The target was a PIN domain nuclease from the DPANN group.

Target sequence: MENNICLDTDFLVAFLRNDPEAVQWIKQNEEKCTLATTTINLFELHHGAAKSNKKEQNKEKVNQLGQRLIQLTLSAKSAEKAGELLAHLEKTGQPIHIKDILIGSITLAEGFAVKTNNKKHFERIDGLNVL

Starting nanobody, numbered sequentially along the chain: QVQLVESGGGLVQAGGSLRLSCAASGRTFQQYAYGWFRQAPGKEREFVAAIGSLLGSTYYADSVKGRFTISRDNAKNTVYLQMNSLKPEDTAVYYCAAAQRNRGSIRDPDAYPYWGQGTQVTVSS

Predicted complex (target, then binder):
Amino acid sequence: MENNICLDTDFLVAFLRNDPEAVQWIKQNEEKCTLATTTINLFELHHGAAKSNKKEQNKEKVNQLGQRLIQLTLSAKSAEKAGELLAHLEKTGQPIHIKDILIGSITLAEGFAVKTNNKKHFERIDGLNVL
Amino acid sequence: QVQLVESGGGLVQAGGSLRLSCAASGRTFQQYAYGWFRQAPGKEREFVAAIGSLLGSTYYADSVKGRFTISRDNAKNTVYLQMNSLKPEDTAVYYCAAAQRNRGSIRDPDAYPYWGQGTQVTVSS
Repeated sequence: MENNICLDTDFLVAFLRNDPEAVQWIKQNEEKCTLATTTINLFELHHGAAKSNKKEQNKEKVNQLGQRLIQLTLSAKSAEKAGELLAHLEKTGQPIHIKDILIGSITLAEGFAVKTNNKKHFERIDGLNVL
Repeated sequence: QVQLVESGGGLVQAGGSLRLSCAASGRTFQQYAYGWFRQAPGKEREFVAAIGSLLGSTYYADSVKGRFTISRDNAKNTVYLQMNSLKPEDTAVYYCAAAQRNRGSIRDPDAYPYWGQGTQVTVSS
């Protein structure tokens, strides 16, 4: 069982909306696991909050959620890994969104698995355990 | 940052009950996970019970399930451990612990950066 788990944006949105599967997953894993997200994921959540009809309420929800998780950052090491991986995927004709390469590379460099509701976003990243 | 003070320990006969309190001071009481741990003489500190930070779910060591209940009162910034059907084996110093972030197992003392000074519970035969 993976003990270090990074929560992707789509999973966190589901959790904030009280989706039963997301809530149950947290109940099963918060006891045993280090739970994190990346600052790229927090950027996405804040972008969504700023575009919403309830900007201040949603900003506060994102801030509170972020304070309860380990926050993984883009380091010099993970930036190098992300750049190399992006160049490789471009050379082999496997396009990937910049946010997914950053999230996946941070997660991989820190030794975390990624929990996501859309595994296709990360399947091209060798060595990354996708949950 | 949080400071924790335990109270409510004492001497009790087997089969009896005690309620431990852990008063928390500092910011954001509601955003912390809280745990109770205990340490008997000559033994390692062991997990008793916890409340998680994300959902407020409760978790228990197998040895105390059904007898102990962890709870919290947000108005009083206090965490409780209700201990029923006490056994001599429950004799220990009981510690309250807190963590803001989910780091490692909630059952692992190393997951908690903040600790109280402990309160003695003694269960006589």

Nothing here was measured: all structures and binding effects are computational predictions.

Round 1 combined L55P in CDR2 with Q100E and G104N in CDR3, and was predicted to reduce affinity sharply from the starting design. In that parent, Leu55 lay against the target's Phe15, Val23, Ile26 and Lys27, Gln100 grazed its Gln67 and Arg68, and the Gly104 backbone hydrogen-bonded to its Thr34. The variant could not be docked reliably. Proline may have distorted CDR2, or asparagine crowded CDR3, but the effects could not be separated.

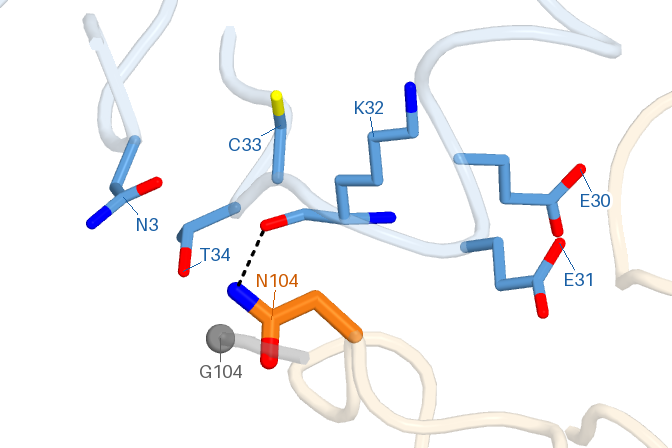
G104N near target residues Glu30 to Thr34, with the old side chain gray, the new one orange and the target blue. Each close-up shows one of several predicted models, with close polar atoms joined by dashes; some don't hold up in repeat predictions, and the text doesn't count them.

Round 2 tried Y59K in CDR2 with R103G and R107P in CDR3, and the modelled interface bound far worse. The parent's Tyr59 had hydrogen-bonded to target Glu30 and rested against Glu30 and Glu31, while Arg103 touched target Ile70 and Arg107 formed a salt bridge with Glu31. No dependable binding mode remained. Lysine might seem suited to those glutamates, but it came with the loss of an aromatic ring and two arginines.

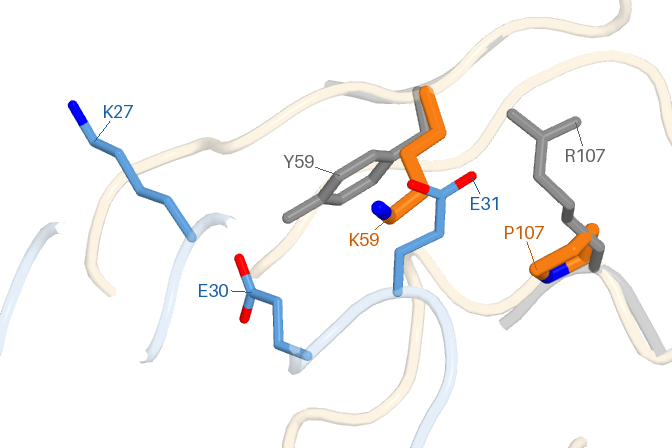
Y59K and R107P laid onto the parent's pose, near target Lys27, Glu30 and Glu31.

Round 3 tested G104L alone, which cut predicted binding heavily. The backbone hydrogen bond from Gly104 to target Thr34 gave way to a complex too uncertain to interpret. Leucine can make backbone bonds too, so the likelier problem was its bulk, or a loop conformation that only glycine adopts easily.

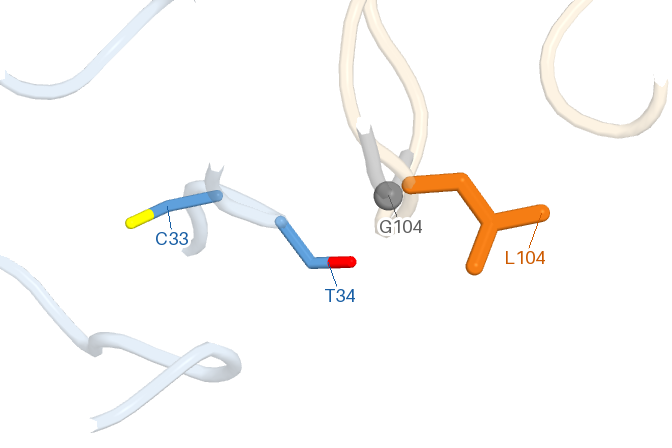
G104L laid onto the parent's pose, beside target Cys33 and Thr34.

Round 4 made S105Q in CDR3, computed to be an affinity-reducing change. Ser105 had hydrogen-bonded to the backbone of target Glu31 and leaned on Lys32, whereas the variant had no well-defined placement. Glutamine carries its polar group farther out, probably too far for a site so close to the target's main chain.

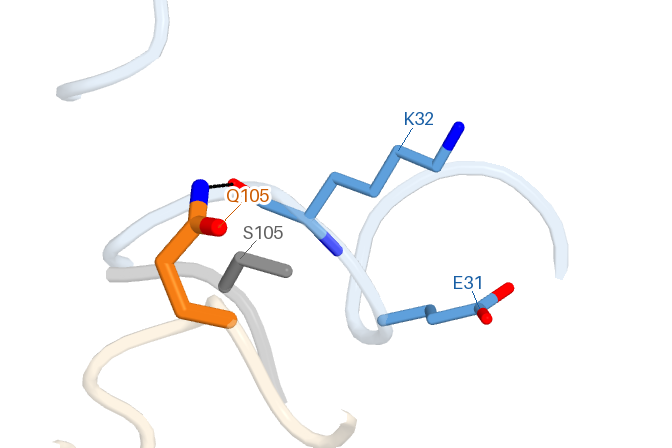
S105Q beside target Glu31 and Lys32.

Round 5 paired Y59F with N102L in CDR3, and the interface was predicted to bind better. Phe59 gave up the hydrogen bond to target Glu30 but kept its ring against Glu30 and Glu31. Asn102 had bonded to the backbones of target Glu30 and Leu35, while Leu102 only brushed Thr34 and Ile70. The binder's Arg101 also gained contact with target Gln67. These changes did not readily explain the gain, though burying fewer polar groups may have helped. The double mutant became the parent.

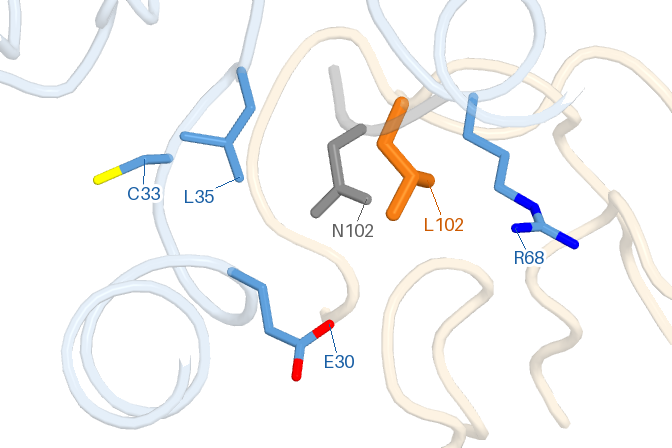
N102L among target Glu30, Cys33, Leu35 and Arg68.

Round 6 introduced S105T, which greatly reduced modelled binding relative to the new parent. The hydrogen bond from Ser105 to the backbone of target Glu31 disappeared, and Thr105 instead touched target Glu2 and Lys32. The binder's Arg101 also lost contact with target Ile70. Threonine keeps the hydroxyl but adds a branch, which may have nudged this particular version of CDR3 out of position.

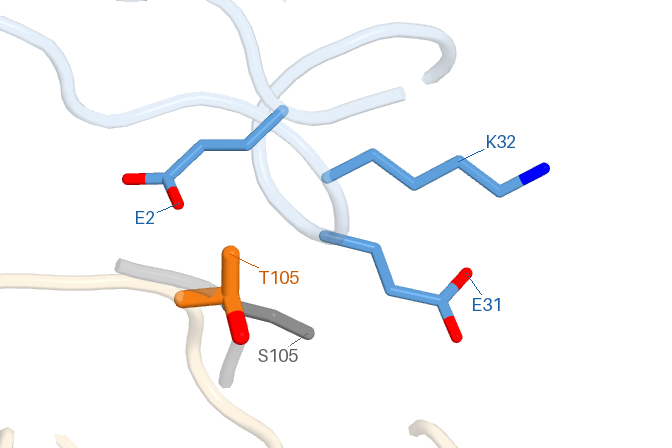
S105T with target Glu2, Glu31 and Lys32.

Round 7 put L54E and S57E into CDR2, for a large predicted drop in affinity. Leu54 had nestled among the target's Phe15, Ile26, Arg68 and Leu69, and Ser57 had hydrogen-bonded to its Glu30. The variant's position on the target was unresolved. One new carboxylate would have faced a mostly hydrophobic patch and the other an acidic residue, so either could have been responsible.

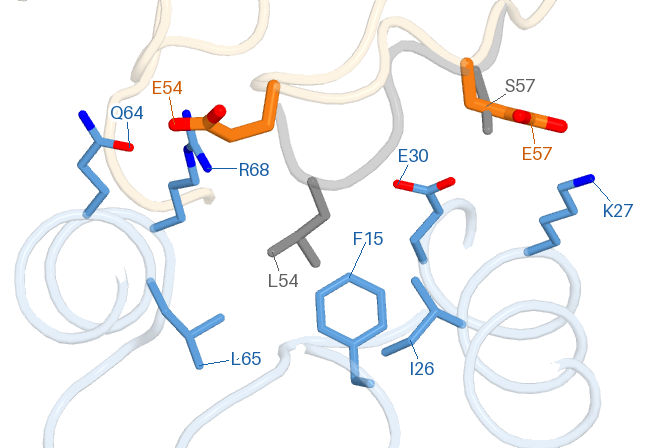
L54E and S57E laid onto the parent's pose, near target Phe15, Ile26, Glu30 and Arg68.

Round 8 changed CDR3 with Q100R, R101Y and I106L, and the computed interface bound better. The parent's Gln100 had hydrogen-bonded to target Gln67, and Arg101 had run along Gln67 to Ile70, bonding to Gln67 and the Leu69 backbone. In the variant the pose shifted: Arg100 lay against target Ile70, and Tyr101 covered Thr34, Ile70 and Phe112, a largely nonpolar surface suited to a ring. Leu106 kept isoleucine's backbone bond and packing with target Glu31.

The shift also brought the binder's Gln30 against target Gln67 and Arg68, while the binder's Leu55, Phe59 and Arg103 lost their packing with Val23, Glu30 and Ile70, respectively. No single mutation could be credited, and all three were carried into the new parent.

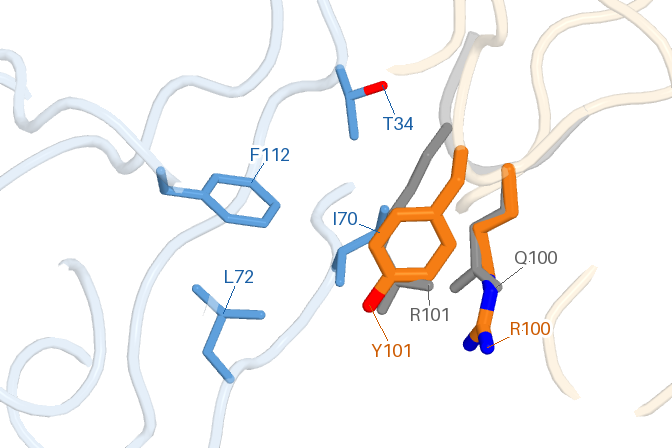
R101Y and Q100R near target Thr34, Ile70, Leu72 and Phe112, with the old binder laid onto the new pose.

Round 9 tried A99V at the base of CDR3, which did essentially nothing to predicted binding. Neither alanine nor valine made lasting contact with the target. The binder's Tyr101 slipped away from target Thr34 and Phe112 at no evident cost, a reason not to overrate those particular contacts. The parent kept Ala99.

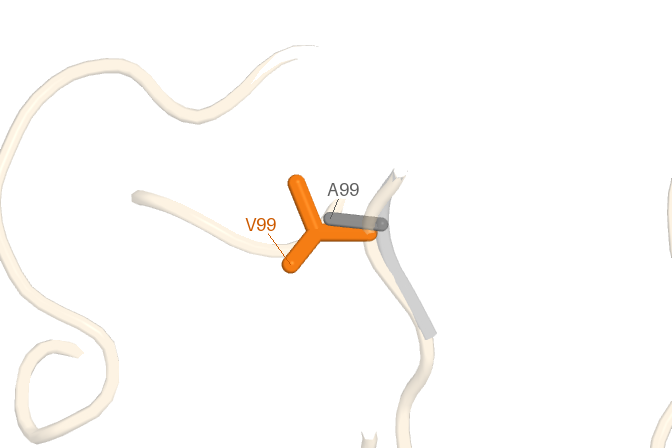
A99V, with no target residue close enough to be drawn.

Round 10 made R107I, modelled as a strongly affinity-reducing change. Arg107 had formed a salt bridge with target Glu31, and with isoleucine no convincing complex emerged. A short hydrophobic side chain cannot pair with a carboxylate, so this lone mutation suggested that the charge pair helped anchor CDR3.

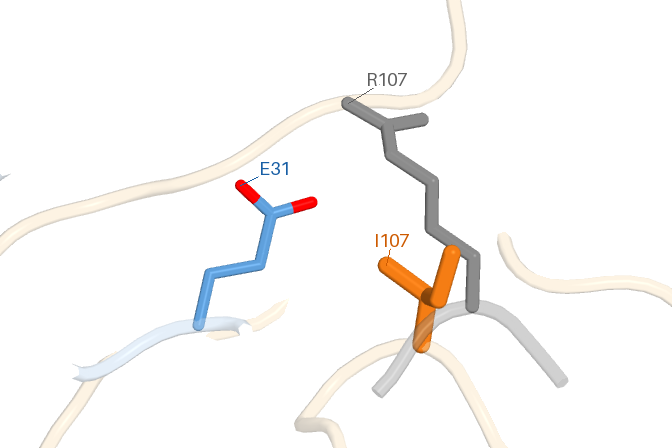
R107I beside target Glu31.

Round 11 combined Y101I, S105T and L106E, and the interface was expected to bind far worse. In the parent, Tyr101 covered target Thr34, Ile70 and Phe112, while Ser105 and the Leu106 backbone hydrogen-bonded to target Glu31. The variant lacked a trustworthy pose. Glu106 would have set one negative charge beside another, although the lost ring or the branched threonine could also have contributed.

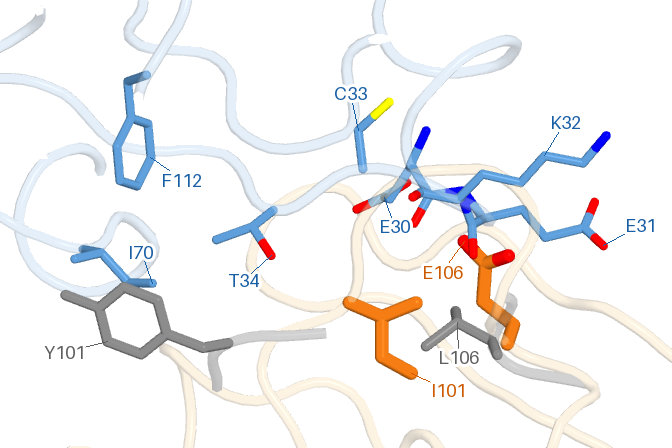
Y101I and L106E laid onto the parent's pose, near target Glu31, Thr34, Ile70 and Phe112.

Round 12 tested L55F with F59L, which reduced computed binding substantially. Leu55 had fitted against target Phe15, Ile26 and Lys27, with its backbone bonded to Glu30, and Phe59 had rested on target Glu31. The new contacts could not be established. Both positions stayed hydrophobic, so shape probably mattered: a ring may have been too large at 55, or leucine a poor substitute for the flat face at 59.

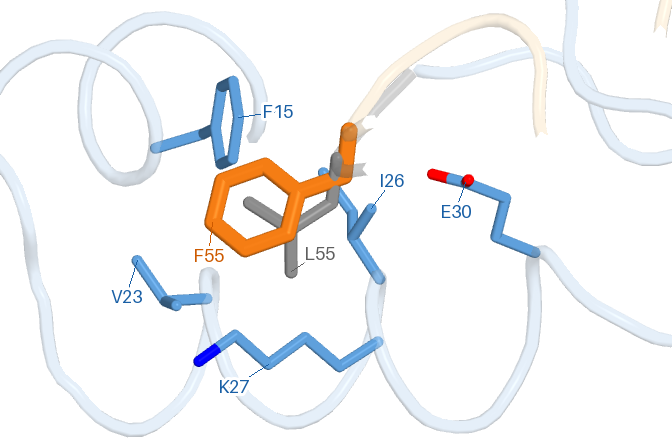
L55F among target Phe15, Val23, Ile26, Lys27 and Glu30.

Round 13 brought together S57G, L102F and L106A, and predicted affinity fell steeply. Ser57 had bonded to target Glu30 through both backbone and side chain. Leu102 by then lay along target Lys32 and Cys33 with a backbone bond to Thr34, and Leu106 sat against target Glu31. The variant found no clear binding mode. It removed a hydroxyl, added bulk at 102 and trimmed packing at 106, any of which might have loosened the fit.

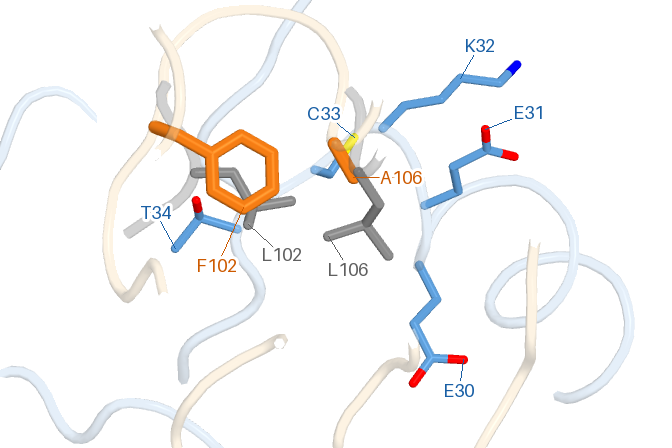
L102F and L106A along target residues Glu30 to Thr34.

Round 14 paired F59Y with S105T, and the modelled interface bound about the same as the parent's. Tyr59 kept the ring contact with target Glu31 and added a hydrogen bond to the Lys27 backbone. Thr105 traded serine's bond to Glu31 for contact with target Lys32, and the binder's Ser53 lost a backbone bond to Glu30. S105T had been costly in round 6, so either tyrosine compensated or the altered CDR3 and pose accommodated threonine better. The parent stayed unchanged.

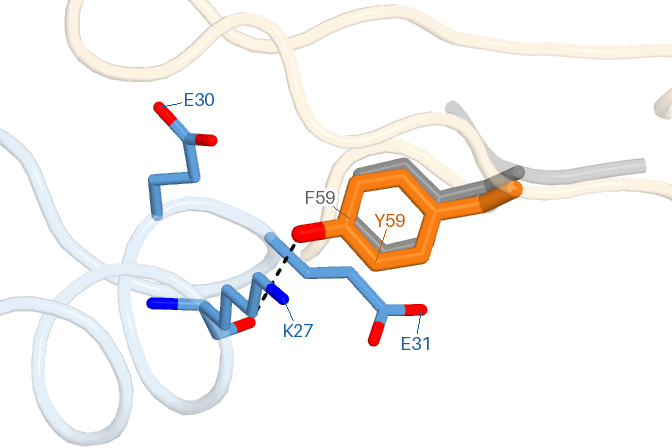
F59Y near target Lys27, Glu30 and Glu31.

Round 15 tried L55K alone, which lowered predicted binding by a wide margin. Leucine's contacts with target Phe15, Ile26 and Lys27, and its backbone bond to Glu30, were replaced by an uncertain pose. Lysine would have put a positive charge on a hydrophobic patch and next to the target's own lysine. With the proline and phenylalanine variants, this suggested a need for both nonpolar character and leucine's shape.

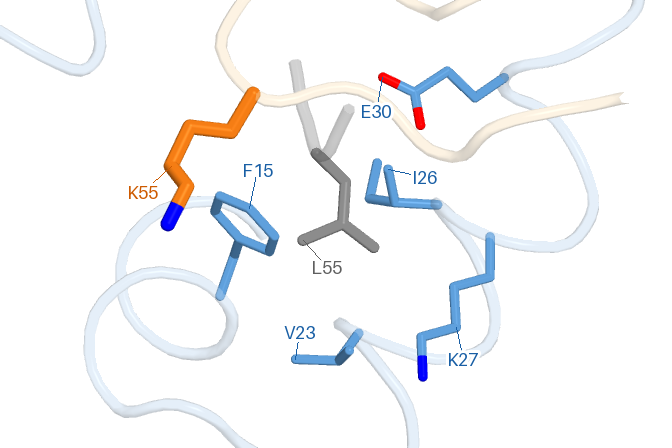
L55K laid onto the parent's pose, among target Phe15, Val23, Ile26, Lys27 and Glu30.

Round 16 combined F59E and G104L, computed to be strongly affinity-reducing. Phe59 had lain against target Glu31, and Gly104 now only skimmed Glu31 and Lys32. The variant could not be placed with any certainty. Glu59 may have been repelled by Glu31, but G104L had been damaging by itself in round 3 and might have sufficed here.

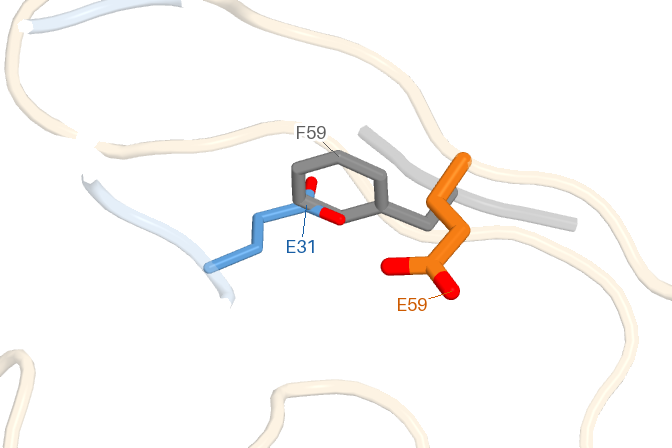
F59E beside target Glu31.

Round 17 made Q30G in CDR1, and the interface was predicted to bind better. The binder's Gln30 had hydrogen-bonded to target Gln67 and pressed against Gln67 and Arg68, whereas glycine made only glancing contact with them. The lost contacts did not explain the improvement. Glycine may have relieved crowding or let CDR1 settle more comfortably, and it was kept.

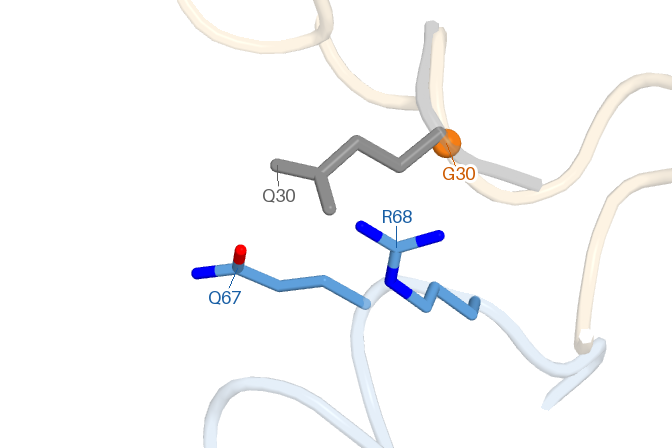
Q30G near target Gln67 and Arg68.

The round 17 design was the best overall, carrying Q30G, Y59F, Q100R, R101Y, N102L and I106L. It had a confidently modelled interface and was predicted to bind far better than the starting nanobody.

Final sequence: QVQLVESGGGLVQAGGSLRLSCAASGRTFGQYAYGWFRQAPGKEREFVAAIGSLLGSTFYADSVKGRFTISRDNAKNTVYLQMNSLKPEDTAVYYCAAARYLRGSLRDPDAYPYWGQGTQVTVSS

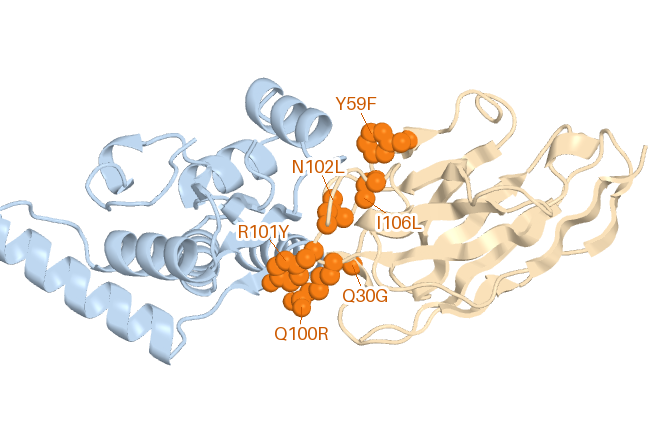
The whole final complex, with the target pale blue, the binder pale orange and the side chains that differ from the start as orange spheres.

Against this target, the predictions favored a binder that covered the hydrophobic patch around Phe15 and Ile26 and held the neighboring Glu30 and Glu31. The binder's Leu54 and Leu55 filled the patch, with Leu54 also reaching target Leu35 and Leu69. The CDR2 backbone from 54 to 57 and the Ser57 hydroxyl bonded to target Glu30. Target Glu31 was surrounded by an aromatic ring at binder position 59, a small hydroxyl side chain at 105, the backbone and aliphatic side chain of Leu106, and the positive charge of Arg107.

Nearby, the favored combination placed the binder's Arg100 and Tyr101 over target Ile70, and Leu102 along target Lys32 to Thr34, though these were never tested singly. CDR1 did better with glycine at 30, while its Gln31 bonded to the backbones of target Gln67 and Leu69.

The clearest things to avoid, judging from single mutations, were lysine at 55, bulk in place of Gly104, a long side chain at 105 and loss of the charge at 107. Threonine at 105 depended on context. Acidic residues facing the hydrophobic patch or the two glutamates also looked unfavorable, but appeared only alongside other mutations. Hydrogen bonds alone were a poor guide, since every predicted improvement gave up some of the parent's.